Side-chain swaps in a minibinder against an RNA 2',3'-cyclic phosphodiesterase

An arginine just after the first residue of the target, an RNA 2',3'-cyclic phosphodiesterase from unclassified Elusimicrobiota, places a positive charge among the aromatic and aliphatic side chains of a site built from strands and loops. A 64-residue minibinder was modelled with two helices against this site. All structures and effects on binding were computed rather than measured, and may be mistaken.

Target sequence: MRLFVASFFEPGFEDRLKDIAGYARANAGIGTVKWVEPRNFHLTYAFLGEVPQTKAAVKGMEAGLEGLKSFRISTGSFGVFPSSRHPSVLWAGIAEGAGDLRQLAGKLAEGLTGAGLVFENRFEPHVTIGRVKRRLPDNFIRRASDFSLAKKAVSSLCSVELVESVLTPEGPAYRQIYSKKLLPYEKS

Starting binder sequence: KKPTQKFLDALEDARMELLDEFYMDYGGAPKEKYKEGLKKFEKELKKNQKKILKKHGYTPKDLE

Predicted complex (target, then binder):
């Protein structure tokens, strides 16, 4: 099973990501980008690769995420991997909660490693929105970033999911195997 | 046997998922670690594509 650990978004936050993707689509040119379906927008903490069974991953998530509280996240900039000269992956960034996400990813990695999983322990908060097929217009990344930063959407990050990526004739499909809820946020 | 465009698009989507994994894990890494990551990505890509092709009755030659 190809497994990854990620969070998905509440409708309001997802709607803002749709708006950002819609702006990018209107400015990218026809056929330039393969766009991610909005229901598939997610924030990945760890790619586990090919794993024979889910039990170790679930154990690692329970251990790593024990006692963690939900926190606020907000939309941020818009960017590209690997670079603006060689764009391949378009993403929406996280501004508020980026530090909390890094802490969550670190604790999750400790739990997964303690459960015997081997994977690359590096995390960069990003939401993939599209994959570049052809050259992007000049200033595209700057314009998309300006649009993304012009309006901030805020949400609570409340759960972390274990997800299987299954290839179908329509492309990769995601199946949630397990979900760990974070504890309610308490301001005081 | 010639693959459909729909199948080729799905195969590309699967490759791009692996590429997103690679860039998250290694995109800012020092040269030696980046090269190590690139070898892992290429190995995983070949394995993944071979599995997909076999499942749908294709061979690597069918993509030429």
């Amino acid at each position: 099973m190809r497994l990854f650990v990620a969070s998905f978004f509440e409708p309001g936050f997802e709607d803002r990501l749709k708006d950002i993707a819609g702006y990018a689509r209107a400015n990218a040119g026809i056929g330039t980008v393969k766009w991610v379906e909005p229901r598939n927008f997610h924030l990945t903490y760890a790619f586990l690769g090919e794993v024979p069974q889910t039990k170790a991953a679930v154990k690692g998530m329970e251990a790593g995420l024990e006692g963690l509280k939900s926190f606020r996240i907000s939309t941020g900039s818009f960017g590209v991997f690997p670079s603006s000269r060689h764009p391949s992956v378009l993403w929406a960034g996280i501004a508020e909660g980026a530090g909390d996400l890094r802490q969550l990813a670190g604790k999750l990695a400790e739990g997964l490693t303690g459960a015997g999983l081997v994977f690359e322990n590096r995390f960069e908060p990003h939401v993939t929105i599209g994959r570049v097929k052809r050259r992007l217009p000049d200033n595209f990344i700057r314009r998309a970033s300006d649009f993304s930063l012009a309006k901030k959407a805020v949400s609570s990050l409340c759960s972390v999911e274990l997800v299987e990526s299954v290839l179908t004739p329509e492309g990769p499909a995601y199946r949630q195997i397990y979900s760990k809820k974070l504890l309610p946020y308490e301001k005081s | 046997k010639k693959p459909t465009q729909k199948f080729l698009d799905a195969l590309e989507d699967a490759r791009m998922e692996l590429l997103d994994e690679f860039y998250m894990d290694y995109g800012g890494a020092p040269k030696e670690k980046y090269k190590e990551g690139l070898k892992k990505f290429e190995k995983e890509l070949k394995k993944n594509q071979k599995k997909i092709l076999k499942k749908h009755g294709y061979t690597p030659k069918d993509l030429e």

The first variant carried E21V, in binder helix 1, where the glutamate formed a salt bridge with target R2 and lay against F47. Predicted affinity fell. The variant could not be placed reliably on the target, so its contacts were unknown, but valine has no charge to pair with an arginine.

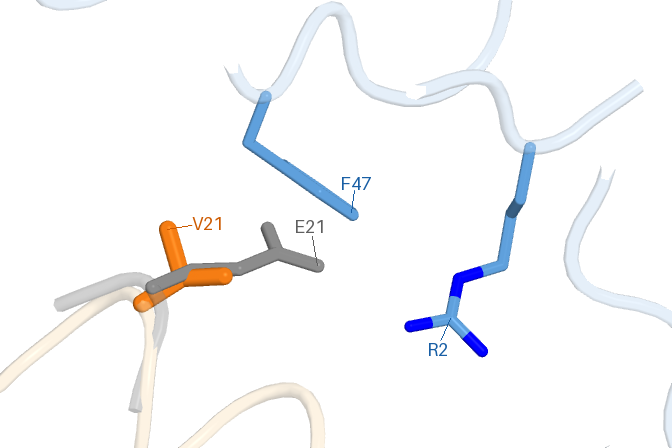
E21V beside target R2 and F47, with the old side chain in gray, the new one in orange and target residues in blue. Dashes in these pictures mark polar contacts in a single prediction; the text follows the consensus of the predictions, so the two can differ.

A turn earlier on that helix, E17M replaced a glutamate that hydrogen-bonded to target S165 and Y174 and rested on P172. Predicted affinity was about the same, and the swap was not kept. No dependable pose emerged to explain why giving up the polar group made so little difference.

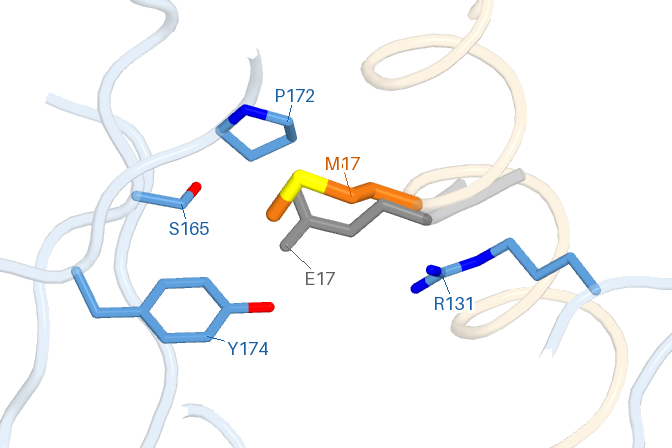
E17M with target R131, S165, P172 and Y174.

A10N enlarged a helix 1 alanine that only grazed the target from L167 to G171. The computed effect was neutral, and alanine stayed. The asparagine hydrogen-bonded to the backbone of target P169 and touched P169 and E170, while binder K6 lost its salt bridge with E170. Gain and loss may have offset each other, or both may have been minor.

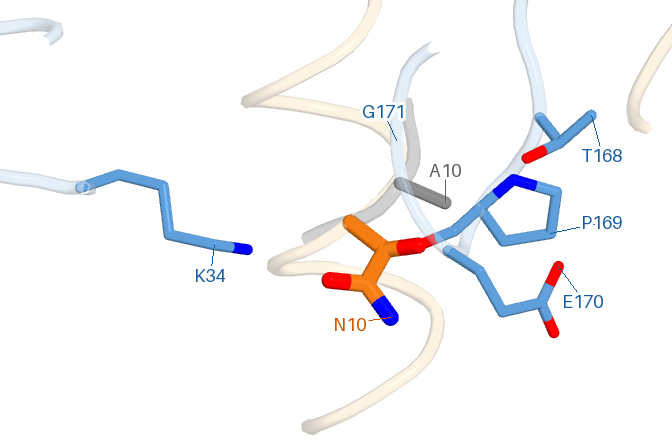
A10N with target K34 and T168 through G171.

M16L changed a helix 1 methionine that leaned on target R131. Predicted affinity rose, and this became the best design so far. Leucine kept that contact and also met target V89, T128 and G130, suggesting that a compact, branched hydrophobic side chain fitted these strands better than a flexible, linear one.

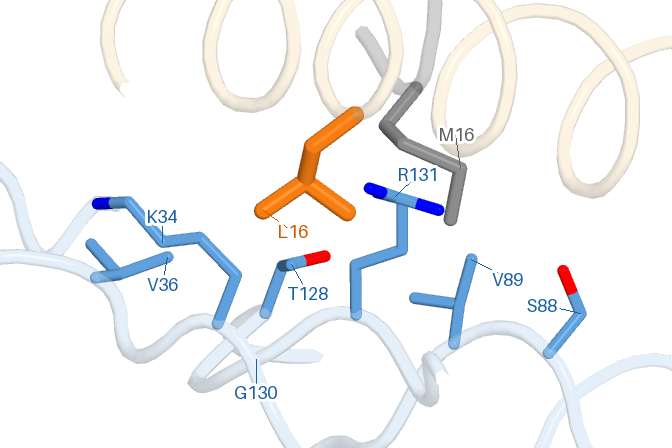
M16L among target residues including V89, T128, G130 and R131.

With L16 in place, E21L exchanged the binder glutamate that paired with target R2 and touched F47. The predicted effect was strongly negative. The model gave no trustworthy placement, though loss of the charge pair was a plausible cause, as with valine.

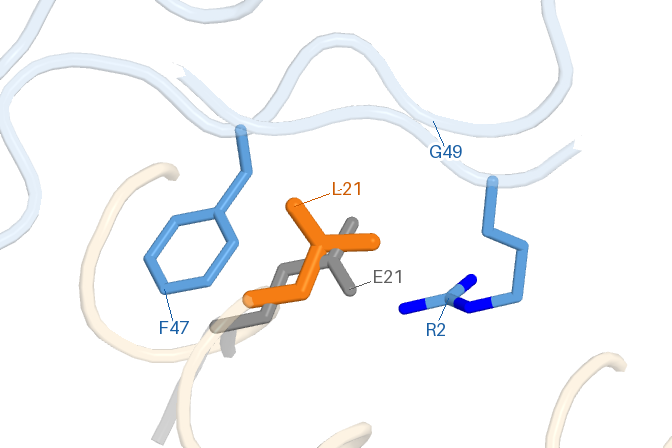
E21L laid onto the earlier design's pose, with target R2, F47 and G49.

A14I added bulk to a helix 1 alanine that sat against target L167. The swap was computed to be favorable and was carried forward with M16L. Isoleucine reached target P172 as well as L167, and binder A10 settled against target E170, although binder K6 lost its salt bridge there. Fuller burial of the nonpolar leucine and proline probably accounted for the gain.

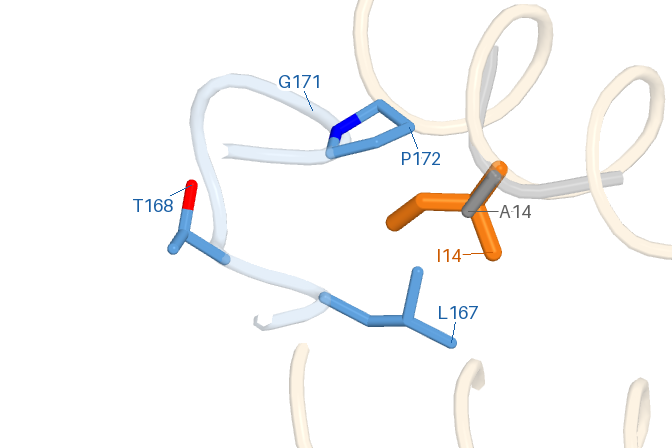
A14I with target L167, T168, G171 and P172.

A10N was then made in this background, where the binder alanine touched target E170. Predicted affinity hardly moved, and the swap was set aside. Asparagine again bonded to the backbone of target P169 and contacted P169 and E170. This time binder K6 had no salt bridge to lose, which suggested that the new hydrogen bond was itself worth little, perhaps because water could serve equally well.

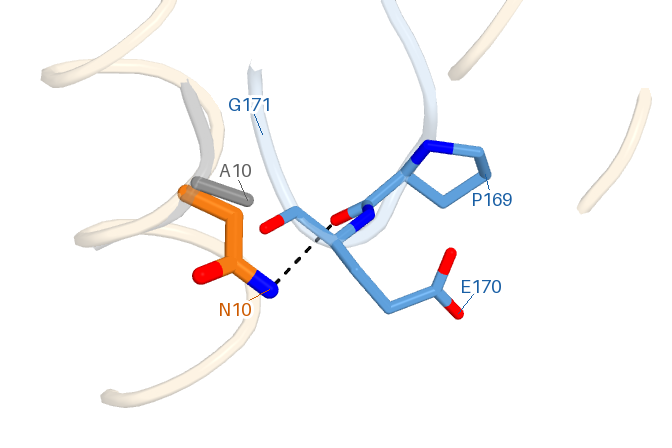
A10N with target P169, E170 and G171.

L16W put an indole ring in place of the binder leucine lying against target V89, T128, G130 and R131. Predicted affinity was lower than for the best design so far. Tryptophan retained T128 and R131 and reached V36, but left V89 and G130, and a salt bridge between binder E17 and target R2 disappeared. The ring was probably too large to sit where leucine had.

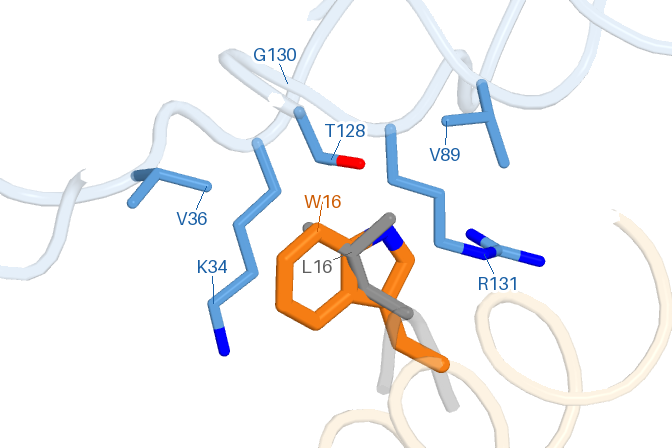
L16W among target residues including V36, V89, T128, G130 and R131.

Near the end of helix 1, Y23H replaced a tyrosine that covered target F81, P82, S88 and V89. This swap was expected to hurt binding. Histidine held only F81 and P82. Elsewhere, binder L16 and L19 picked up target V36 and V89, respectively, and binder K33 lost its salt bridge with target E120. The smaller, more polar ring likely covered this largely nonpolar patch less well.

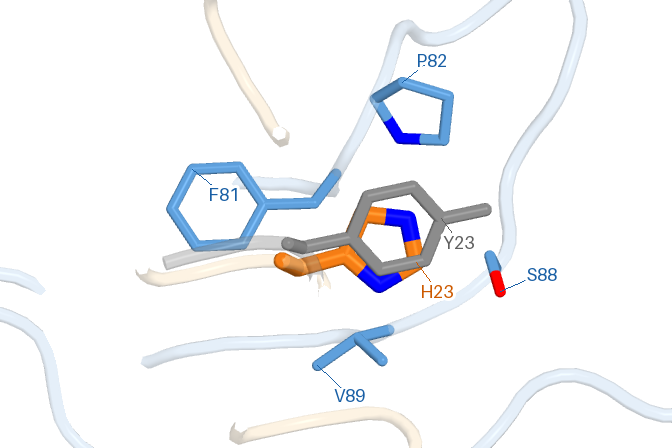
Y23H with target F81, P82, S88 and V89.

G28Q gave a side chain to a glycine in the loop between the binder helices, which just brushed target R122. Predicted affinity was essentially unchanged, and glycine was retained. The glutamine only skimmed target R122 and E124, so it probably lay too far out to contribute.

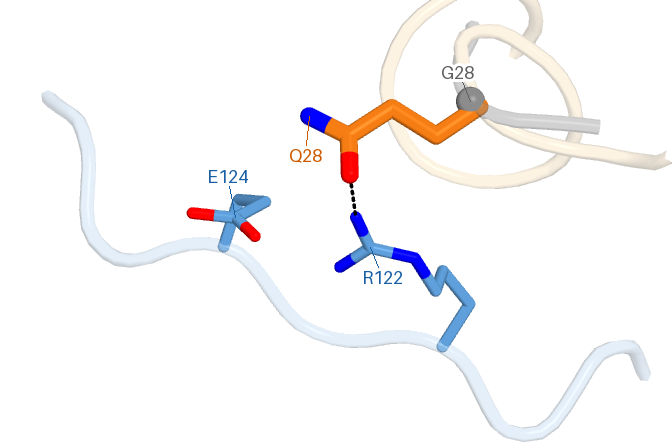
G28Q with target R122 and E124.

E21L was next made in the design holding I14 and L16, where the glutamate still bridged to target R2 and lay on F47. Predicted affinity fell sharply. Leucine kept the F47 contact but could not pair with R2. Binder M24 also came away from target F47 and binder K33 from target E120, while binder K6 regained its bridge to target E170. Nonpolar contact apparently could not stand in for the charge pair.

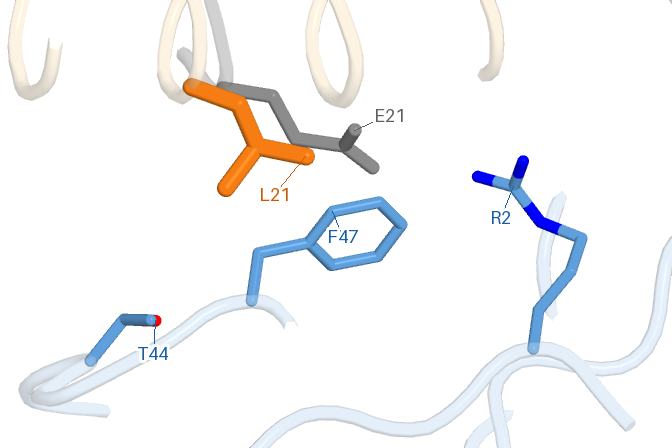
E21L with target R2, T44 and F47.

L16Q placed a polar amide where the binder leucine met target V89, T128, G130 and R131. It was computed to be highly unfavorable. Glutamine lay against target K34 and R131, with a backbone hydrogen bond to the latter, and binder D20 lost its hydrogen bond to target H126. Like methionine and tryptophan, it missed target V89 and G130, consistent with a spot that suits a medium-sized, branched nonpolar group.

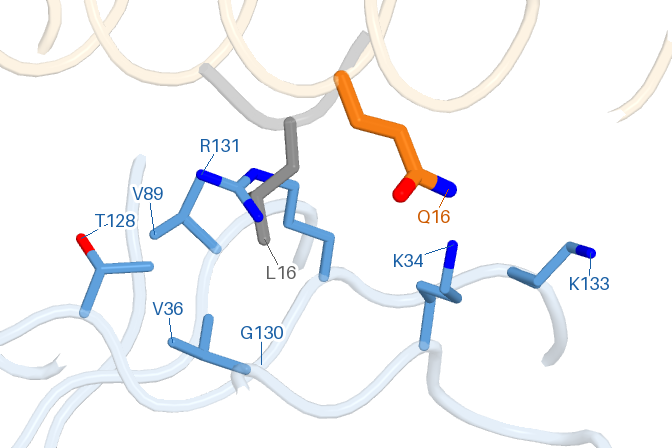
L16Q among target residues including K34, V89, T128, G130 and R131.

M24L changed a helix 1 methionine nestled against target F47, F123 and H126. The predicted effect was negative. Leucine stayed on F47 and found target T44, but gave up F123 and H126. The exchange that had suited binder position 16 did not transfer, probably because the longer, more flexible methionine could follow these aromatic rings more closely.

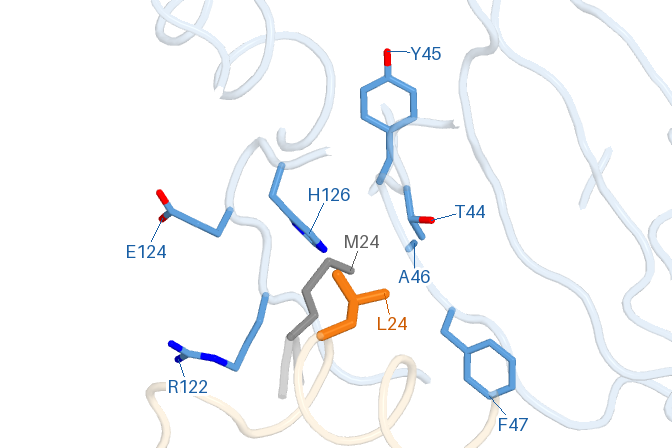
M24L among target residues including T44, F47 and H126.

In binder helix 2, K55M replaced a lysine that had no lasting contact with the target. Predicted affinity was much higher, and the variant became the best design so far. Methionine lay across target L167, T168 and P169. Binder K51 also reached L167, and binder K6 recovered its salt bridge with target E170. An uncharged side chain of similar length probably let helix 2 close onto this mostly nonpolar stretch without burying a charge.

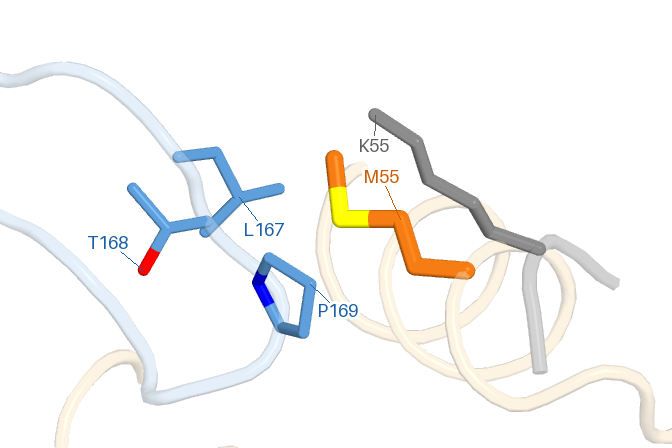
K55M with target L167, T168 and P169.

In the design carrying M55, E21L again removed the glutamate that engaged target R2 and F47. Predicted affinity fell, though less steeply than in the earlier backgrounds. Leucine touched F47, but the salt bridge was gone and binder M24 again lost its contact with F47. Every swap at this position was thus consistent with a need for an acidic partner for target R2, although the contacts did not explain the differing size of the penalty.

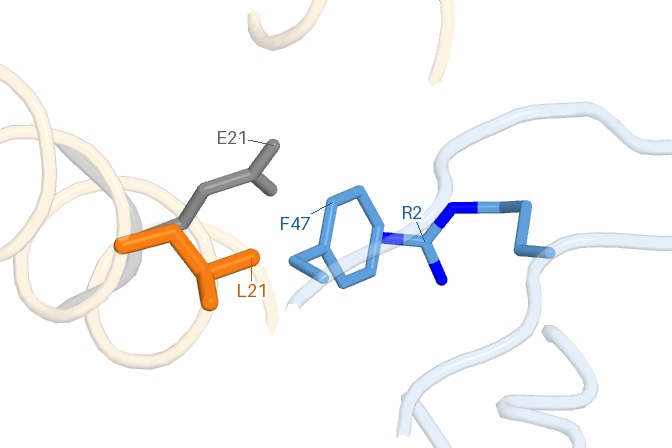
E21L with target R2 and F47.

The best design overall was A14I/M16L/K55M, which had a confidently modelled interface and a predicted affinity far higher than that of the start.

Final binder sequence: KKPTQKFLDALEDIRLELLDEFYMDYGGAPKEKYKEGLKKFEKELKKNQKKILKMHGYTPKDLE

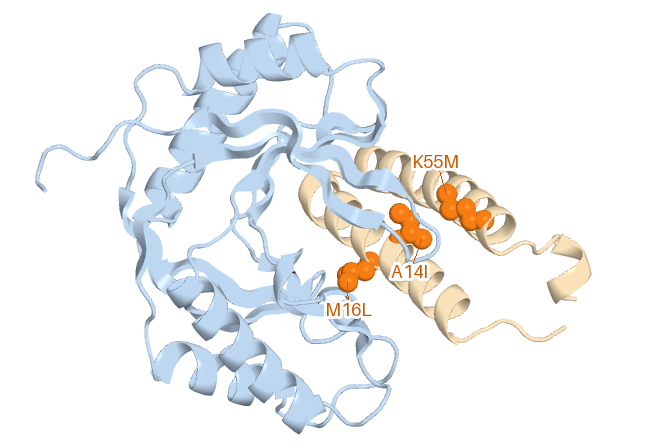
The final complex, with the target in pale blue, the binder in pale orange and the side chains of A14I/M16L/K55M as orange spheres.

The predictions favored a binder whose first helix carried most of the interface, with each hydrophobic side chain shaped to its own patch. That meant isoleucine at 14 against target L167 and P172, leucine at 16 on target V89, T128, G130 and R131, tyrosine at 23 over target F81, P82, S88 and V89, and methionine at 24 among target F47, F123 and H126. They also favored glutamate at 21 to pair with target R2 and, on helix 2, methionine at 55 against target L167 through P169. Binder D13 and D20 made polar contacts with target K34 and with H126 and T128, respectively, but were never varied.

Asparagine at binder position 10, methionine at 17 and glutamine at 28 brought no predicted benefit. The predictions argued against an aliphatic residue at 21, a very bulky or polar one at 16, a smaller and more polar ring at 23, and a shorter, branched side chain at 24.